Binding a mixed nonpolar and acidic surface on a DUF488 protein

The target is a DUF488 domain-containing protein from Thermoactinomyces, and the sequence shown may be one domain of it. Its site combines nonpolar side chains, acidic side chains and an exposed stretch of loop backbone. A binder must cover the nonpolar groups while supplying partners for the polar groups it shields from water. All structures and binding outcomes here come from computation, and none is a laboratory measurement.

Target sequence: MYTSNFANVQKIIEAGLRPVAISIGLPKMYKGEHEFRLAPTWAMLKMPREEYDRLFLKKLASLDPVQLYQSLGEDAVLLCFEKHNDWCHRRLVAEWFESELGIVVPEFGFDRSETLPYCQCGTKKKDDDSDIQGSLF

Starting binder, a nanobody of 113 residues: QVQLVESGGGLVQPGRSLRLSCAASGYTVSRYSDAWYRQAPGKQRELVASIFAKGRTYYADSVKGRFTISRDNGKNTVYLQMNSLKPEDTAVYYCNVGGNRYWGQGTQVTVSS

Here is the predicted structure of the unmutated complex.
């Protein structure tokens, strides 16, 4: 299982892996799988990061990580819009699977050591008290 | 460097038991998920059983109640106990360890009368 962004969909397919969107919105051209249980809600996207993180972690805690991992498969690549190491919930999901299951969930095309912990995934160029752009689209 | 030693395969009659072992070195088994997969000739590789870092297990429906995955942290080894073996269990069995990072070379299990 990996994380990535929508810019890599073709490379993911060529590698024999399965793109699975976990953003609330999708690119117009995206026709692949979507796992809504791992997406933020529209209400969360308007929240400050601290409240967003608290609510998203609460959402994850209500899910069964074993059932989700088996349903998604080892070949799933979880997609959002954000660049590698930008603030995105996909790394929060990845760290949840890693801590709950003991699997390794790297960013596609990178060693696991090249990916920042979620708490260190940076503020964006336009950072203010709300960093909600990380999960849009 | 991670090294895996698979053992315990062979030829057995239907209804008999085998125990597969996957001894690991170069990482700590207890920190990661471990699994057994199998592949029959001309078929896709399928997940047989998983043991996750917190000790929860998963079994394919075809083996549930007959197979048991376990590990011994002291020996850094993952096991698959296979009871009531059937001809359809005939395959090469692979351990997949270290949170899906490392694959064994495989061990043949043949169930035939």

Numbering runs sequentially along each chain and follows no antibody scheme. Target V66, Y69, Q70, E100 and L101 lie in helices, while E74 and G102 to V104 lie in loops. The nanobody meets them mainly through its three binding loops, CDR1, CDR2 and CDR3. Each design edits the current lead, initially the starting binder, and is compared with it.

Design 1. Changing G to T at position 99, in CDR3, is predicted to impair binding severely. Binder G99 forms a backbone-to-backbone hydrogen bond with target V104, whereas the threonine variant has no reliable placement on the target. A branched side chain may obstruct the close approach this bond requires.

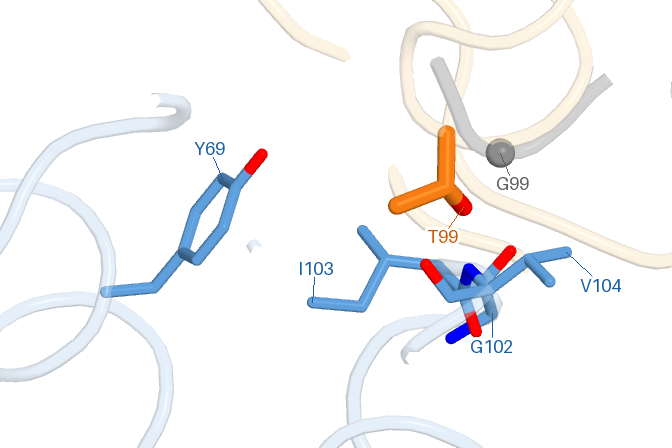
G to T at position 99, overlaid on the earlier pose near target Y69 and G102 to V104, with the old residue gray, the new side chain orange and target residues blue. Throughout, dashed lines are the polar contacts of just the one model drawn; the discussion ignores those that don't recur across predictions.

Design 2. G to N at the same position is computed to be strongly unfavorable. The model again finds no dependable pose to replace the one with the backbone bond to target V104. Asparagine tolerates many of the backbone shapes that glycine adopts, so lack of room is a plausible explanation.

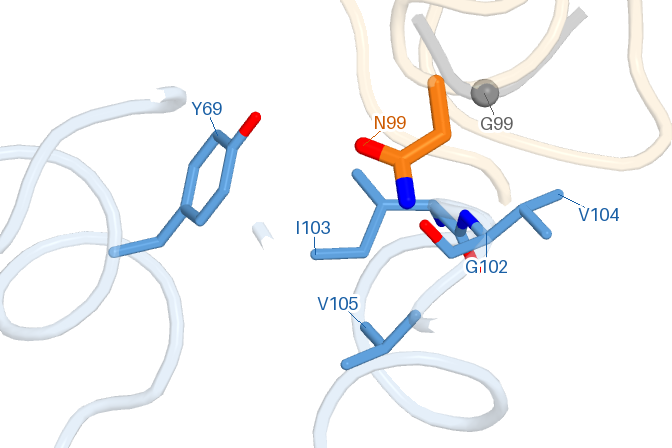
G to N at position 99, overlaid on the earlier pose near target Y69 and G102 to V105.

Design 3. R to S at position 56, in CDR2, is predicted to impair binding. Binder R56 forms a salt bridge with target D64 and rests against V66, and with serine the binding mode becomes uncertain. Serine has neither the charge nor the reach of arginine, and either loss could matter.

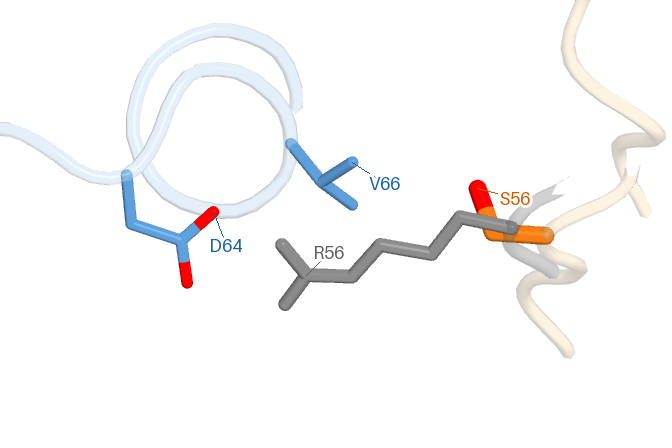
R to S at position 56, with target D64 and V66.

Design 4. For R to Y at position 56, the computed effect is highly unfavorable. No trustworthy pose emerges. Tyrosine offers a large surface but cannot form the salt bridge to target D64, which suggests that bulk is no substitute for positive charge here.

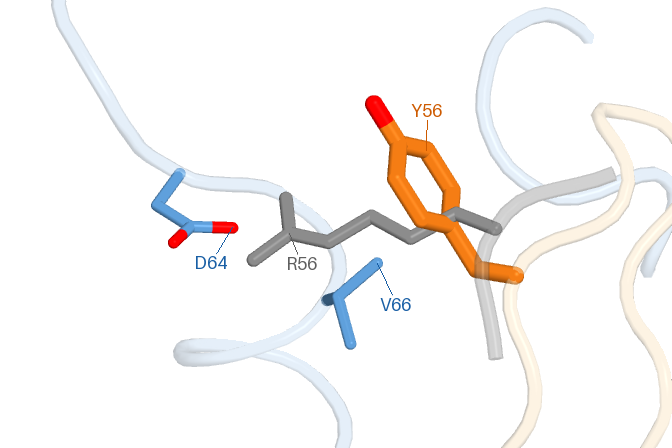
R to Y at position 56, beside target D64 and V66.

Design 5. Y to H at position 58, in CDR2, leaves predicted binding about the same. Both rings lie against target Q70, so this contact appears to accept a smaller, more polar aromatic group. The current lead keeps its tyrosine.

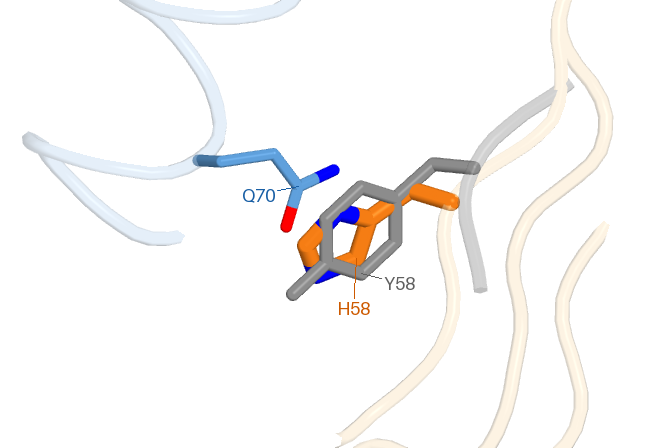
Y to H at position 58, with target Q70.

Design 6. S to A at position 33, in CDR1, is predicted to improve binding. Both residues make the same backbone hydrogen bond with target G102, so the contacts do not explain the gain. Removing a hydroxyl may lower the cost of burying this position. This design becomes the current lead.

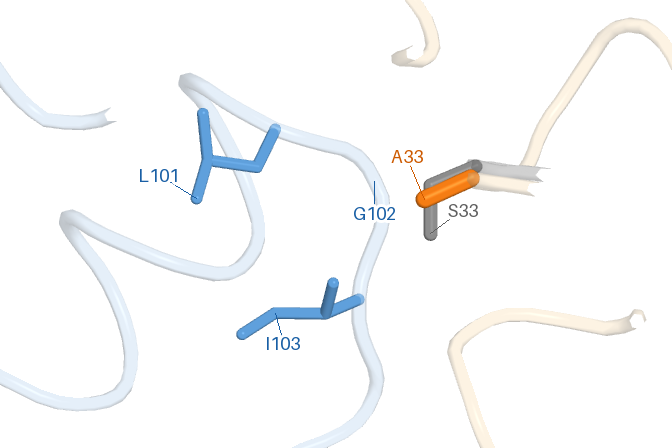
S to A at position 33, with target L101, G102 and I103.

Design 7. F to Y at position 52, in CDR2, is computed to be roughly neutral. The ring stays against target V66, Y69 and L101, and the added hydroxyl hydrogen-bonds to Q70. That bond may only repay the cost of taking the hydroxyl out of water. The edit is not carried forward.

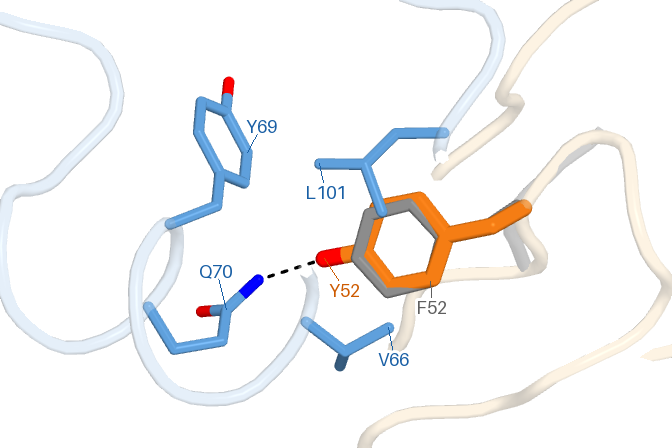
F to Y at position 52, with target V66, Y69, Q70 and L101.

Design 8. A to Y at position 33 in CDR1, with K to R at position 54 and Y to Q at position 58 in CDR2, is predicted to impair binding greatly. In the current lead, binder A33 bonds to the backbone of target G102, K54 forms a salt bridge with target E100, and Y58 contacts target Q70. The variant cannot be placed with confidence. Crowding at position 33 is possible, but the effects of the three edits cannot be separated.

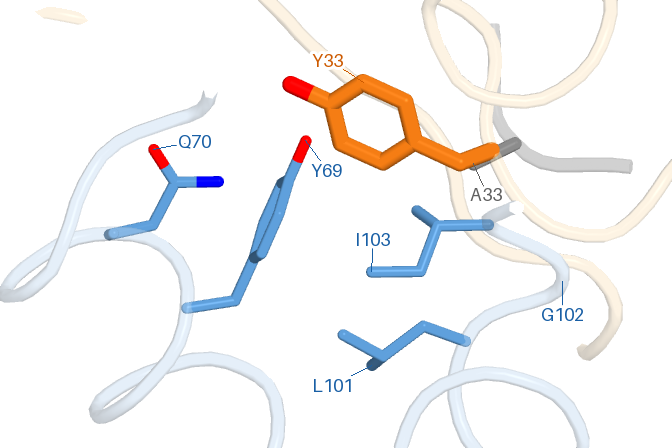
A to Y at position 33, overlaid on the earlier pose near target Y69, Q70 and L101 to I103.

Design 9. G to E at position 98, in CDR3, is computed to be very unfavorable. The glycine only grazes target V104, and the glutamate only grazes G102 and V104. Nearby, however, binder Y32 and G99 lose their packing and backbone bond, respectively, with target V104. The new side chain probably disturbs the arrangement of the binder's loops.

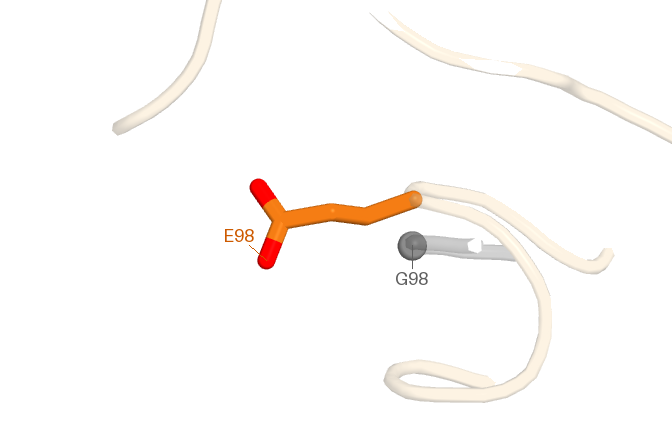
G to E at position 98, with no target residue close enough to be drawn.

Design 10. R to Y at position 56, now in the current lead carrying A33, is predicted to impair binding sharply. This time a pose is obtained, in which the tyrosine keeps the contact with target V66 but loses the salt bridge to D64. Nonpolar contact alone appears insufficient at this position.

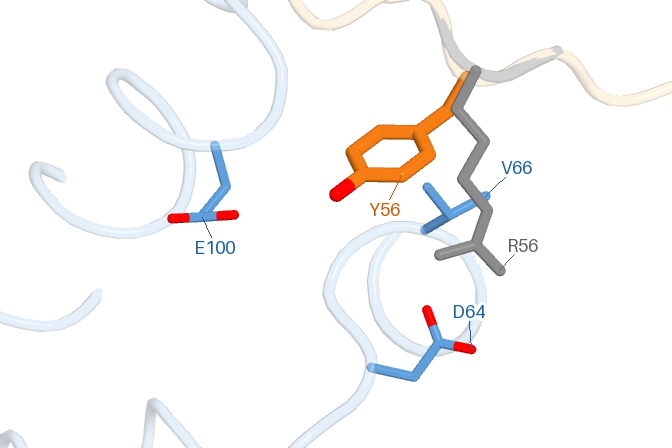
R to Y at position 56, with target D64, V66 and E100.

Design 11. Y to R at position 32, in CDR1, has a large unfavorable effect on computed binding. Binder Y32 lies against target V104, while the arginine variant yields no credible pose. A flexible, charged side chain is probably a poor replacement for a ring covering valine.

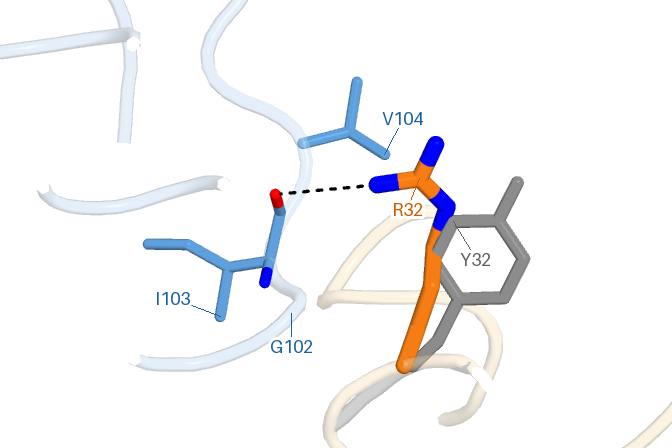
Y to R at position 32, with target G102, I103 and V104.

Design 12. Three CDR3 edits, G to L at position 99, N to R at position 100 and R to Q at position 101, are together predicted to impair binding severely. In the current lead, binder G99 and R101 engage target V104, while N100 brushes target M1, Y69 and E74. The variant's placement is unresolved. Losing G99 could be enough, given designs 1 and 2, but no edit is isolated here.

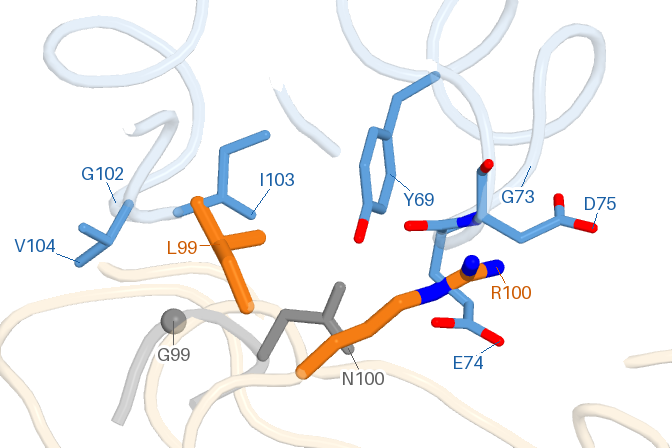
G to L at position 99 and N to R at position 100, overlaid on the earlier pose near target Y69, G73 to D75 and G102 to V104.

Design 13. Y to Q at position 32 is computed to be strongly unfavorable. Packing against target V104 gives way to faint contacts with L101, G102 and V104. Since neutral glutamine and charged arginine both fare poorly, the missing ring is the likelier common cause.

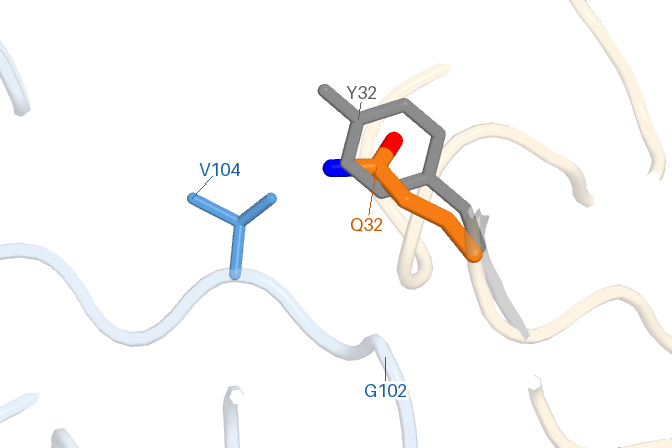
Y to Q at position 32, with target G102 and V104.

Design 14. V to I at position 29 in CDR1, with F to Y at position 52 and A to I at position 53 in CDR2, is predicted to improve binding. Position 29 makes no lasting target contact before or after, and binder Y52 covers target V66, Y69 and L101 as phenylalanine does. Binder I53 keeps the backbone bond to target L101 and adds packing against L101 and G102, while binder A33 also settles against G102. The added nonpolar contact is a plausible source of the gain, although neither isoleucine is tested alone. All three edits enter the current lead.

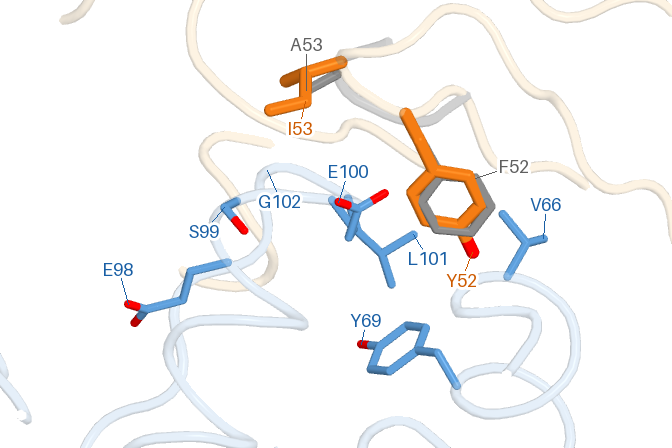
F to Y at position 52 and A to I at position 53, with target V66, Y69 and E98 to G102.

Design 15. G to S at position 98 is predicted to impair binding greatly. Although the glycine scarcely reaches target V104, the serine variant has no well-defined pose. With glutamate also disfavored, this suggests that CDR3 needs the small size or backbone freedom of glycine here.

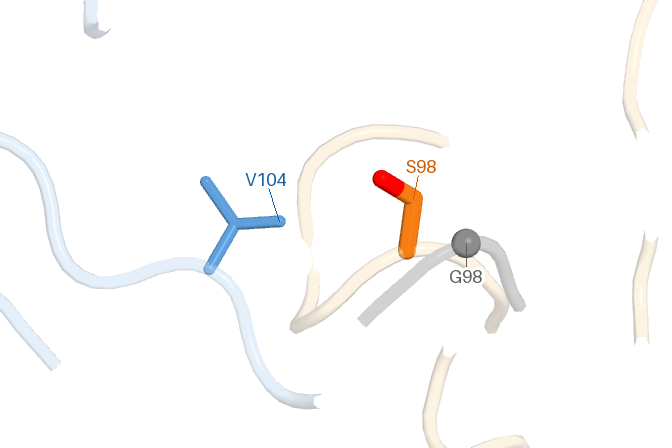
G to S at position 98, overlaid on the earlier pose near target V104.

Design 16. T to W at position 57, in CDR2, is computed to be favorable. The threonine has no persistent target contact and the tryptophan only skims V66, but its neighbors change partners. Binder K54 gains a hydrogen bond to the backbone of target S99. Binder R56 gives up its salt bridge with target D64, packs against P65 and bonds to the backbone of E100. The tryptophan may therefore act indirectly by repositioning CDR2, and this design becomes the current lead.

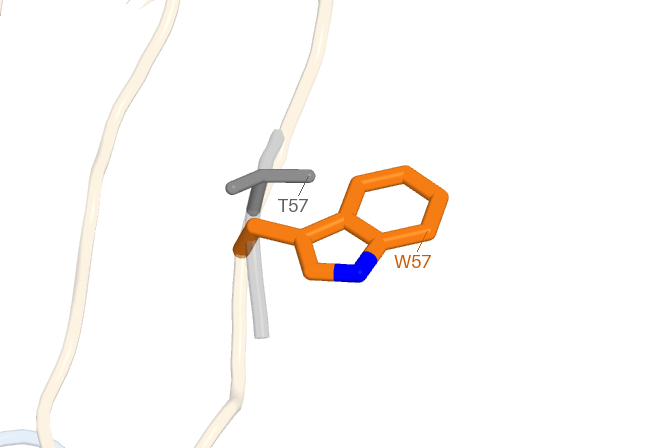
T to W at position 57, with no target residue near enough to be drawn.

Design 17. A to F at position 33 is predicted to impair binding by a wide margin. The backbone bond to target G102 and the contact with I103 remain, and the ring reaches Y69, but packing against G102 is lost. Binder R56 also loses contact with target P65, and binder Y58 with target V66. The ring seems to shift CDR2 away from that helix, so the current lead keeps alanine.

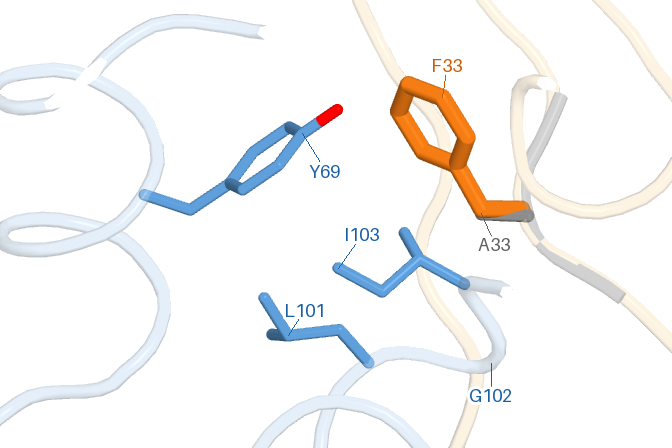
A to F at position 33, with target Y69 and L101 to I103.

The best design overall is design 16, which carries I29, A33, Y52, I53 and W57. It is predicted to bind far better than the starting nanobody, and its interface is modelled with confidence.

Final sequence: QVQLVESGGGLVQPGRSLRLSCAASGYTISRYADAWYRQAPGKQRELVASIYIKGRWYYADSVKGRFTISRDNGKNTVYLQMNSLKPEDTAVYYCNVGGNRYWGQGTQVTVSS

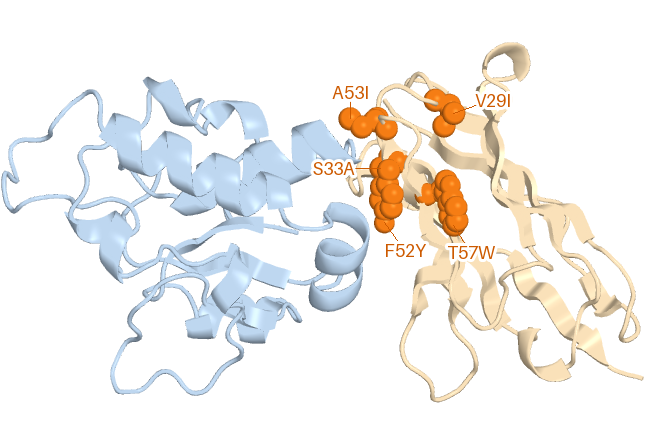
The final complex, with the target pale blue, the binder pale orange and the side chains that differ from the start shown as orange spheres.

For this target, the predictions favor backbone hydrogen bonds from binder positions 53, 33 and 99 to target L101, G102 and V104, respectively. Around these bonds, they favor alanine at 33, glycine at 98 and 99, and tyrosine at 32 to cover target V104. Position 52 takes either phenylalanine or tyrosine against target V66, Y69 and L101, and position 58 takes tyrosine or histidine against target Q70. Isoleucine at 53 adds packing, though its evidence comes from a combined edit, and tryptophan at 57 appears to help through its neighbors.

Positive side chains complement the acidic parts of the site. In the final model, binder K54 and R56 form salt bridges with target E100, and framework R45 forms one with target E74. Of these, only R56 is tested by single edits. The predictions argue against removing that arginine, adding side chains at 98 or 99, placing a ring at 33, or exchanging the ring at 32 for a flexible polar group.